The target was a virulence protein from Bacteroidales.

Target sequence: MERAIITISENGRVNIPSDNVWMSEIELVELFGVIAPTLRAAIRAIYKNGVFCSATTQRCDLATPASWATYYNLEVVITLAFRLKTYEANLIRQKVLEGICQRKESEISILLSFGSIGRRIFPKGL

Starting nanobody sequence: QLQLVESGGGLVQAGGSMRLSCAASGTVSFIMMGWHRQAPGKQRELVARIAGDVTYVDDSVKGRFTISRDNTKNTVYLQMNSLKVEDTAVYYCAAKPDFWAADDDDDGLYWGQGTQVTVSS

Folding the sequences together gives this model.
Amino acid sequence: MERAIITISENGRVNIPSDNVWMSEIELVELFGVIAPTLRAAIRAIYKNGVFCSATTQRCDLATPASWATYYNLEVVITLAFRLKTYEANLIRQKVLEGICQRKESEISILLSFGSIGRRIFPKGL
Amino acid sequence: QLQLVESGGGLVQAGGSMRLSCAASGTVSFIMMGWHRQAPGKQRELVARIAGDVTYVDDSVKGRFTISRDNTKNTVYLQMNSLKVEDTAVYYCAAKPDFWAADDDDDGLYWGQGTQVTVSS
Repeated sequence: MERAIITISENGRVNIPSDNVWMSEIELVELFGVIAPTLRAAIRAIYKNGVFCSATTQRCDLATPASWATYYNLEVVITLAFRLKTYEANLIRQKVLEGICQRKESEISILLSFGSIGRRIFPKGL
Repeated sequence: QLQLVESGGGLVQAGGSMRLSCAASGTVSFIMMGWHRQAPGKQRELVARIAGDVTYVDDSVKGRFTISRDNTKNTVYLQMNSLKVEDTAVYYCAAKPDFWAADDDDDGLYWGQGTQVTVSS
């Protein structure tokens, strides 16, 4: 199964791929710095109240004969980052919030540029 | 209680066809269903799996076996064509639930009791 994962470098830099994120339990344990029982409890909690549909947010490894691995998509992983209280979860939350705040400001700047010449401008030929 | 019930096995001549069915009792939703087989003296091996609309079929039976699923009946099928004597085995249905089970130590696949498929030359 071809897929991407979220990583945290040794200097604390978070990389969130833009597409095709699917992460296994083992990878999530390592990413968030938790033990497997803690991760499993968090996953069960976020599915129990019906926010996520398993059919669209989980996959299984179909090709590996002995594999029981379930993979969770980006939406689940980000939700875990906002549920868990580890240093790694905090780094991921900050990265997500930075992306959201920067994108929102760019969209607002574009709208203001179309509506007023005296405002900021298109950053650039946008 | 949850049970997986296989049907459709039996005796068939080489070159023939057979369709296995596996129905889950109860209302549990499964993220994945599939088929494994165990020939005499060999280890159990994966044959095919299905999750949603995505399928896997082992290379040893690719082009001859097809897996499909009816989610309204919580049932998985294995269509076996061009059967060979080496396909003789007990075929086991397997399924993985959508949610974590209450007991993490038992969070493996659910298994049926198996159905014998015998291919005679």

All structures and outcomes described here were predicted by computation, and none was measured.

## Mutant 1: A51F+K96W

A51F+K96W put aromatic side chains into the binder's CDR2 and CDR3. The starting design could not be placed reliably on the target, so the partners of Ala51 and Lys96 were unknown. The mutant ranked lower and was dropped. Its placement was also uncertain, leaving the result unexplained.

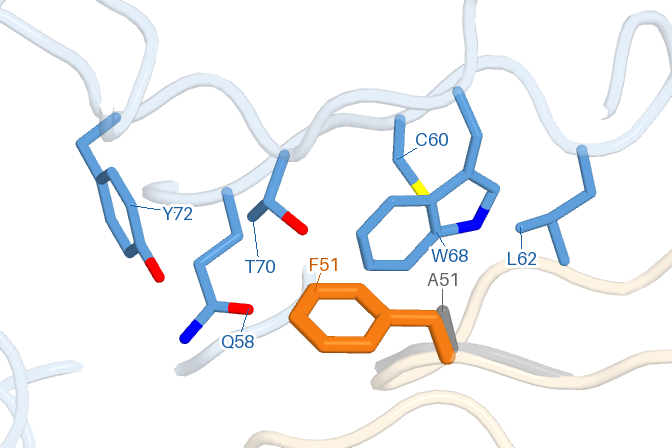
A51F near target Cys60, Leu62 and Trp68, with the old binder laid onto the new pose (old side chain gray, new one orange, target residues blue). Dashes in these pictures mark polar contacts in a single prediction; the text follows the consensus of the predictions, so the two can differ.

## Mutant 2: I31Y

I31Y replaced a CDR1 isoleucine, whose contacts were undefined, with a larger phenolic side chain. It was inferior by the score, so the starting design stayed. No dependable pose emerged to show why.

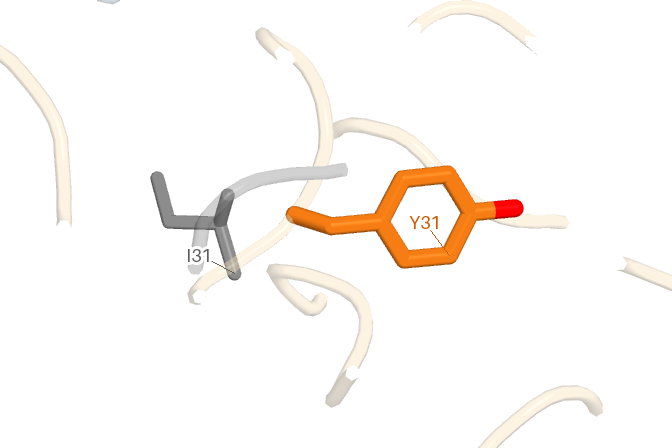
I31Y, with the old binder laid onto the new pose and no target residue near enough to draw.

## Mutant 3: K96F

K96F traded the charged CDR3 lysine, still without known partners, for a hydrophobic ring. The modelled interaction got weaker and the edit was discarded, again with no trustworthy contacts to interpret.

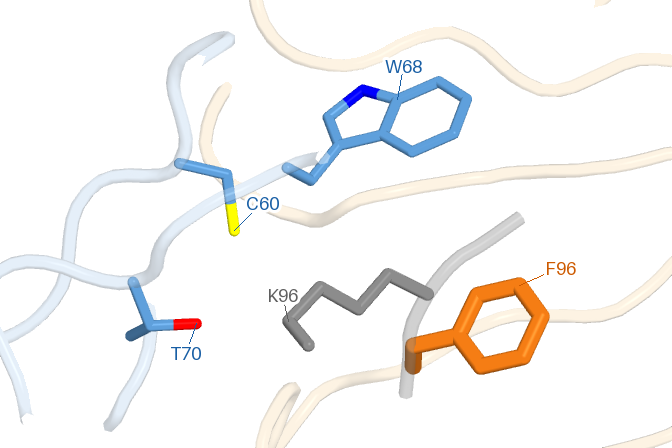
K96F beside target Cys60, Trp68 and Thr70.

## Mutant 4: Y56L

Y56L made an aromatic CDR2 residue of unknown contacts aliphatic. The ranking hardly moved and the pose remained unsettled, so the starting design was retained.

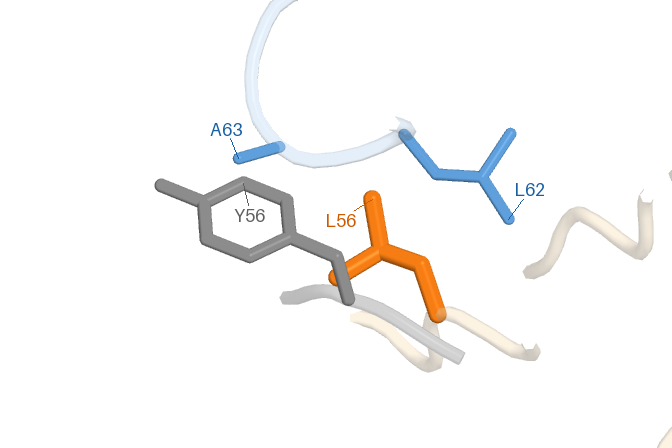
Y56L near target Leu62 and Ala63.

## Mutant 5: F99Y

F99Y added a hydroxyl to CDR3 Phe99, which had no assignable contacts. This mutant ranked higher and became the best design so far. A credible pose appeared, with Tyr99 against target Arg44, Tyr47 and Lys48. Tyrosine may suit this helical patch because its ring can lie along long side chains while its tip tolerates polar surroundings.

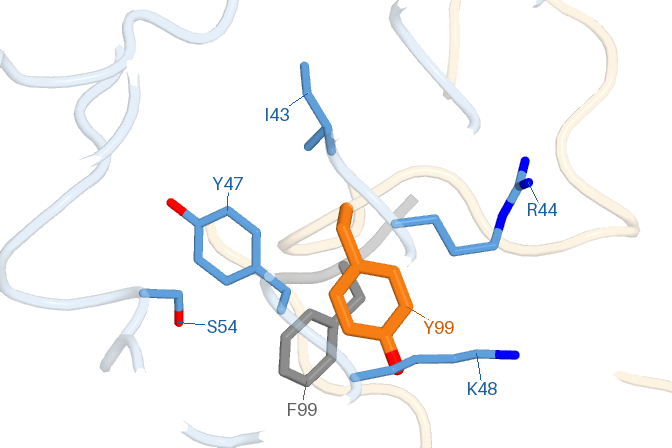
F99Y with target Arg44, Tyr47 and Lys48.

## Mutant 6: W100P

W100P replaced a CDR3 tryptophan that rested on target Glu25 and Arg40. The modelled interaction got stronger, and the edit was carried forward. Pro100 met target Arg40 and Ile43, while the backbone of binder Ala101 gained a hydrogen bond to target Arg44. The compact, rigid proline probably helped the loop settle against the helix.

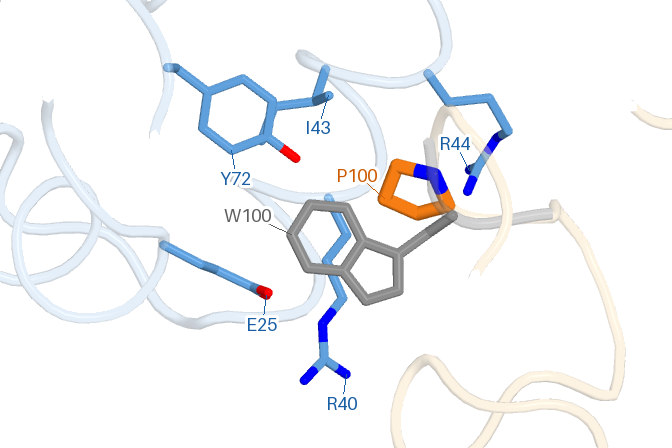
W100P among target Glu25, Arg40, Ile43 and Arg44.

## Mutant 7: A51Y+P100E

A51Y+P100E changed Ala51, which touched target Cys60 and Leu62, and Pro100, which touched target Arg40 and Ile43. The pair ranked far lower and was rejected. The binder no longer had a reliable placement. Crowding at position 51 or a looser CDR3 could have been responsible.

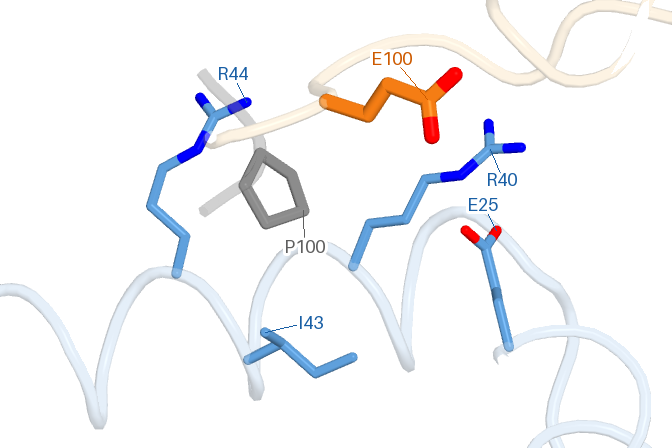
P100E near target Glu25, Arg40 and Arg44.

## Mutant 8: A51D

A51D introduced a negative charge where alanine lay against target Cys60 and Leu62. By the score it was inferior, and alanine stayed. Asp51 still touched Leu62 and hydrogen-bonded to the Cys60 backbone, while binder Arg49 bonded to the backbone of target Asp61. These bonds may not have repaid the cost of stripping water from a carboxylate.

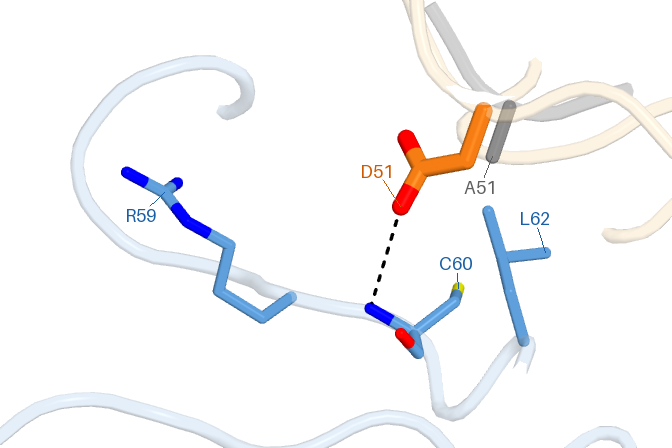
A51D beside target Arg59, Cys60 and Leu62.

## Mutant 9: M32G+D98A

M32G+D98A shortened two side chains. CDR1 Met32 had contacted target Cys60 and Trp68, and CDR3 Asp98 had hydrogen-bonded to target Ser54 and, through its own backbone, Gln58. The mutant was superior by the score and became the best design so far.

Both new residues only grazed those partners. However, binder Ile31 reached target Arg59, binder Lys96 moved from target Thr70 to Cys60, and binder Tyr99 left target Tyr47 and bonded to the target's Arg40 backbone. Binder Pro100 lost its Arg40 contact. Less bulk perhaps let the loops reseat, though neither edit can be credited alone.

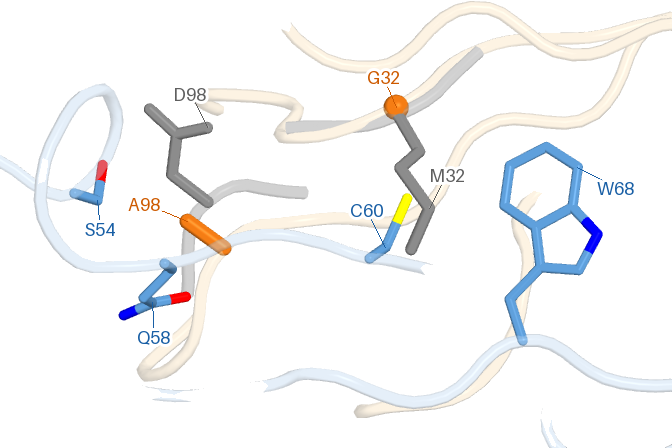
M32G+D98A with target Ser54, Gln58, Cys60 and Trp68, the old binder overlaid on the new pose.

## Mutant 10: S29D+R49W

S29D+R49W altered CDR1 Ser29, hydrogen-bonded to target Ser54, and CDR2 Arg49, which formed a salt bridge with target Asp61 and leaned on Trp68. The modelled interaction got much weaker, and neither edit was kept. Asp29 preserved its bond, but Trp49 touched only Trp68. The pose shifted, and binder His36 and Ala94 lost that tryptophan. Replacing the salt bridge with a bulky ring was a plausible cause.

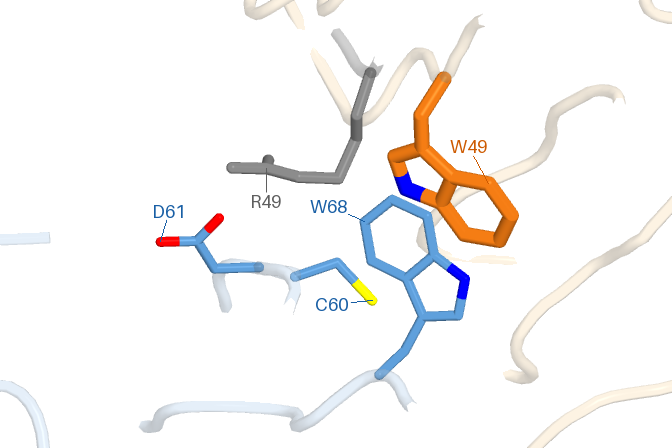
R49W beside target Cys60, Asp61 and Trp68.

## Mutant 11: V54D

V54D placed an acid at a CDR2 position with no consistent target contact. It ranked about level with the best design so far and was not adopted. Asp54 formed a salt bridge with target Arg59 and touched Leu62, and binder Arg49 bonded to the target backbone at Asp61 and Pro65. Competition from water may have left these polar contacts little net value.

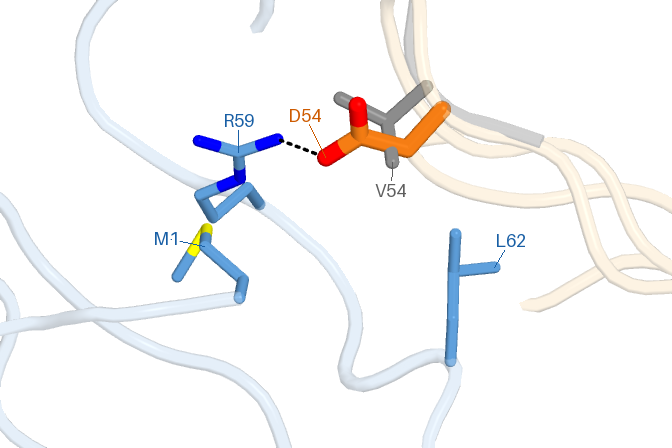
V54D with target Met1, Arg59 and Leu62.

## Mutant 12: I31F+P100Y

I31F+P100Y enlarged Ile31, nestled among target Gln58, Arg59, Cys60 and Thr70, and Pro100, by then against target Arg44 and Tyr47. Far inferior by the score, the pair was dropped. Tyr100 bonded to target Glu25 and touched Arg40, but Phe31 lost Thr70 and binder Tyr99 lost its hold on Arg40. Either ring might have displaced CDR3.

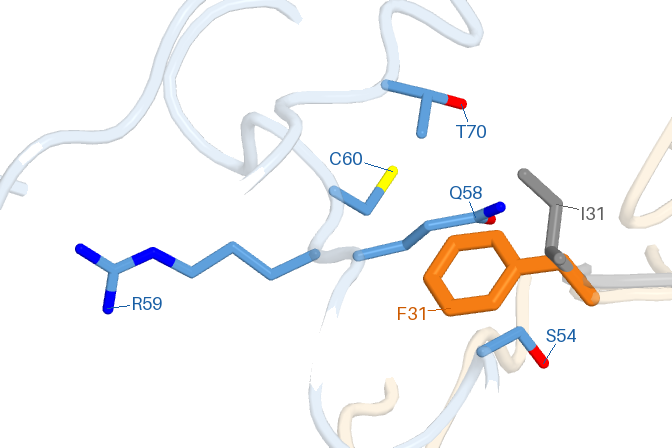
I31F near target Gln58, Cys60 and Thr70, the old binder overlaid on the new pose.

## Mutant 13: G34W+Y99Q

G34W+Y99Q changed CDR1 Gly34, which just brushed target Trp68, and Tyr99, which engaged target Arg40, Ile43, Arg44 and Gln58. The mutant ranked much lower and was discarded. No reliable pose remained, possibly because tryptophan had no room or glutamine could not replace the ring's packing.

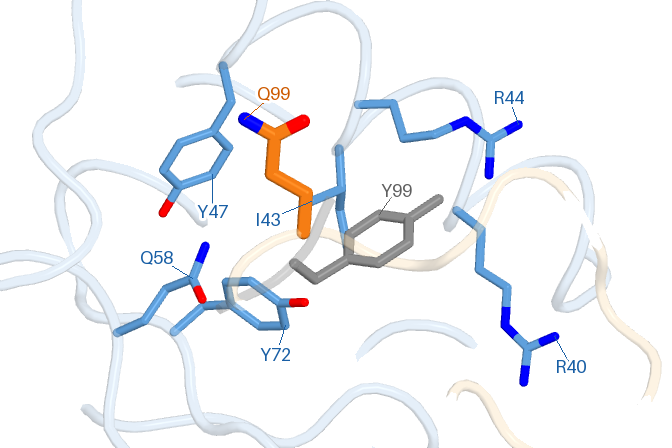
Y99Q among target Arg40, Ile43, Arg44 and Gln58.

## Mutant 14: R49F+K96L

R49F+K96L removed two positive charges. Arg49 had paired with target Asp61, while Lys96 had touched target Cys60 and Trp68 and bonded to the latter's backbone. The modelled interaction became far weaker, so both original residues stayed. Phe49 and Leu96 touched more of the target, but the salt bridge and hydrogen bond vanished, as did the bond from binder Tyr99 to target Arg40. Extra hydrophobic contact apparently did not compensate.

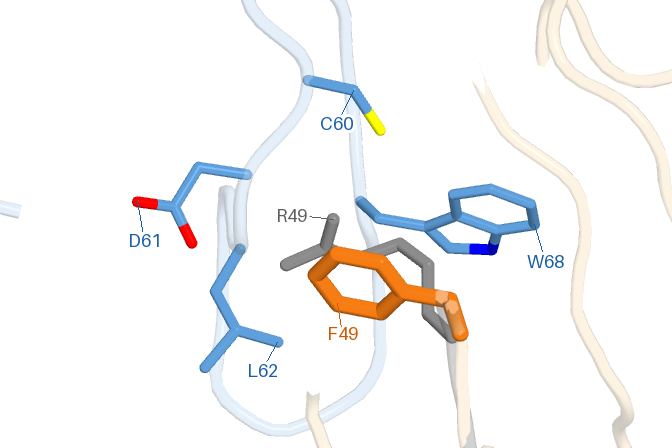
R49F with target Asp61, Leu62 and Trp68, the old binder overlaid on the new pose.

## Mutant 15: I31F

I31F alone replaced the isoleucine contacting target Gln58, Arg59, Cys60 and Thr70. It ranked far lower and was not kept. Phe31 gained target Ser54 but lost Thr70, binder Lys96 left Cys60, and binder Tyr99 again left target Arg40. A ring here therefore seemed enough to disturb CDR3 without any change at position 100.

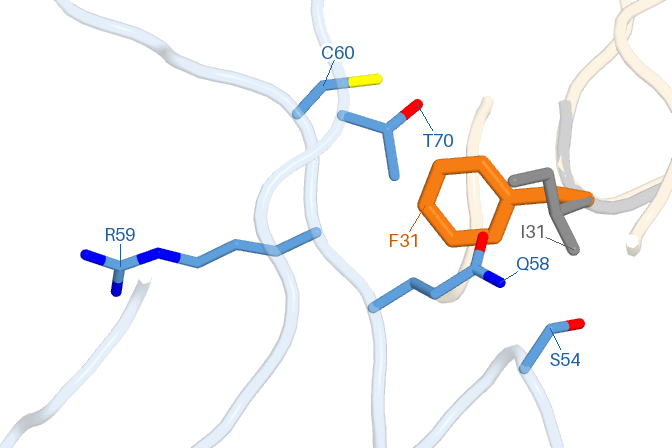
I31F near target Ser54, Cys60 and Thr70, the old binder overlaid on the new pose.

## Mutant 16: A51I

A51I enlarged an alanine that now only skimmed target Cys60. The result was far inferior by the score, and alanine was retained. Ile51 made fuller contact with Cys60, but binder Ile31 lost target Arg59, binder Ala94 lost target Trp68, and binder Tyr99 lost its bond to target Arg40. The branched side chain may have acted as a wedge.

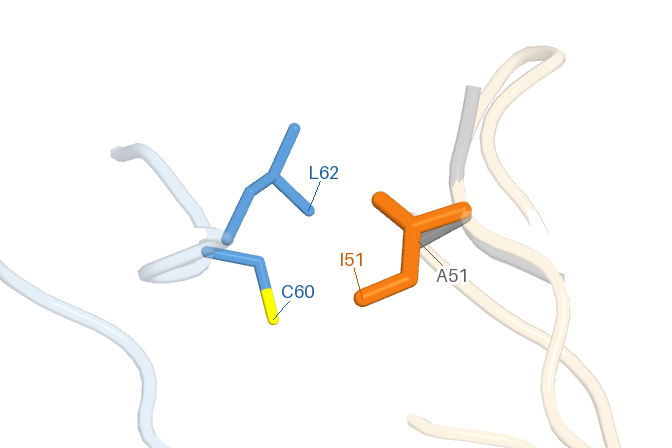
A51I beside target Cys60 and Leu62, the old binder overlaid on the new pose.

## Mutant 17: A94Y+K96L

A94Y+K96L changed two CDR3 residues lying against target Trp68, with Lys96 also touching target Cys60. The modelled interaction got much weaker, and the pair was set aside. The pose became too uncertain to read, though crowding around Trp68 or loss of the lysine's hydrogen bond could have contributed.

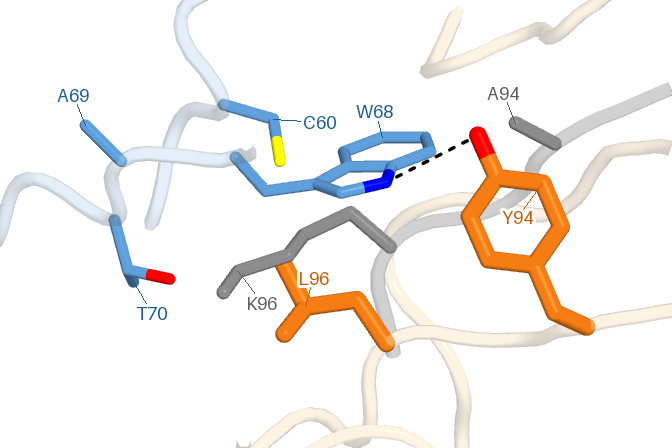
A94Y+K96L near target Cys60, Trp68, Ala69 and Thr70.

## Mutant 18: F30I+I31L

F30I+I31L changed CDR1 Phe30, which had no lasting target contact, and Ile31, set against target Gln58, Arg59, Cys60 and Thr70. The mutant ranked higher, and both edits were kept. Ile30 still lacked a steady partner, Leu31 retained the same neighbours, and binder Ala94 lost target Trp68. These contacts did not explain the gain or show which edit produced it.

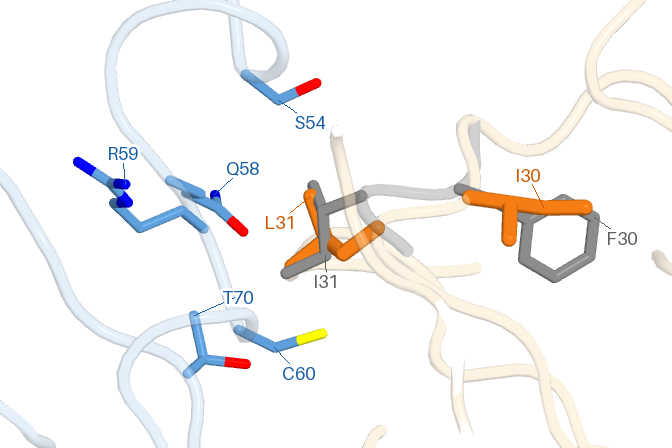
F30I+I31L with target Gln58, Arg59, Cys60 and Thr70.

## The best design and what the predictions favored

The best design overall carried F30I+I31L+M32G+D98A+F99Y+W100P. It ranked far higher than the start, and its interface was predicted with moderate confidence.

Final sequence: QLQLVESGGGLVQAGGSMRLSCAASGTVSILGMGWHRQAPGKQRELVARIAGDVTYVDDSVKGRFTISRDNTKNTVYLQMNSLKVEDTAVYYCAAKPAYPAADDDDDGLYWGQGTQVTVSS

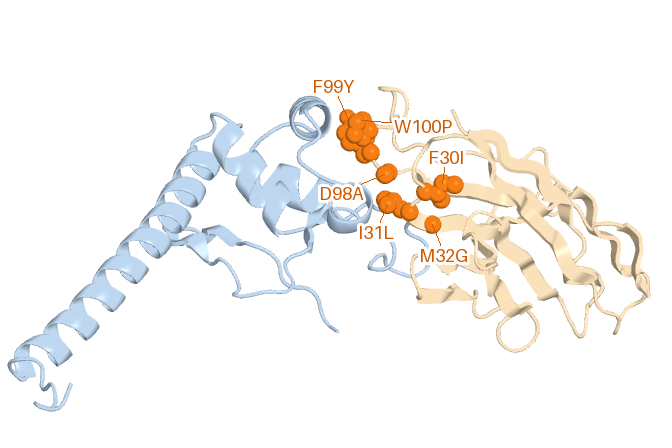
The final complex, with the target pale blue, the binder pale orange and the side chains that differ from the start as orange spheres.

Against the target helix bearing Arg40, Ile43, Arg44 and Tyr47, the predictions favored tyrosine at binder position 99 and proline at 100. The bond from Tyr99 to the Arg40 backbone was missing in several of the poorest mutants.

Around the target's Gln58 to Asp61 loop and Trp68, they favored an aliphatic residue at binder position 31, a small alanine at 51, and long, basic side chains at 49 and 96, although Arg49 was never edited alone. Binder His36 and Leu109 also lay against Trp68, and binder Tyr56 against target Pro65. Small residues at binder positions 32 and 98 were favored as a pair.

The predictions argued against aromatic rings at 31, bulk or negative charge at 51, and hydrophobic replacements for Arg49 and Lys96. They favored keeping both target patches engaged over adding contacts at any single position.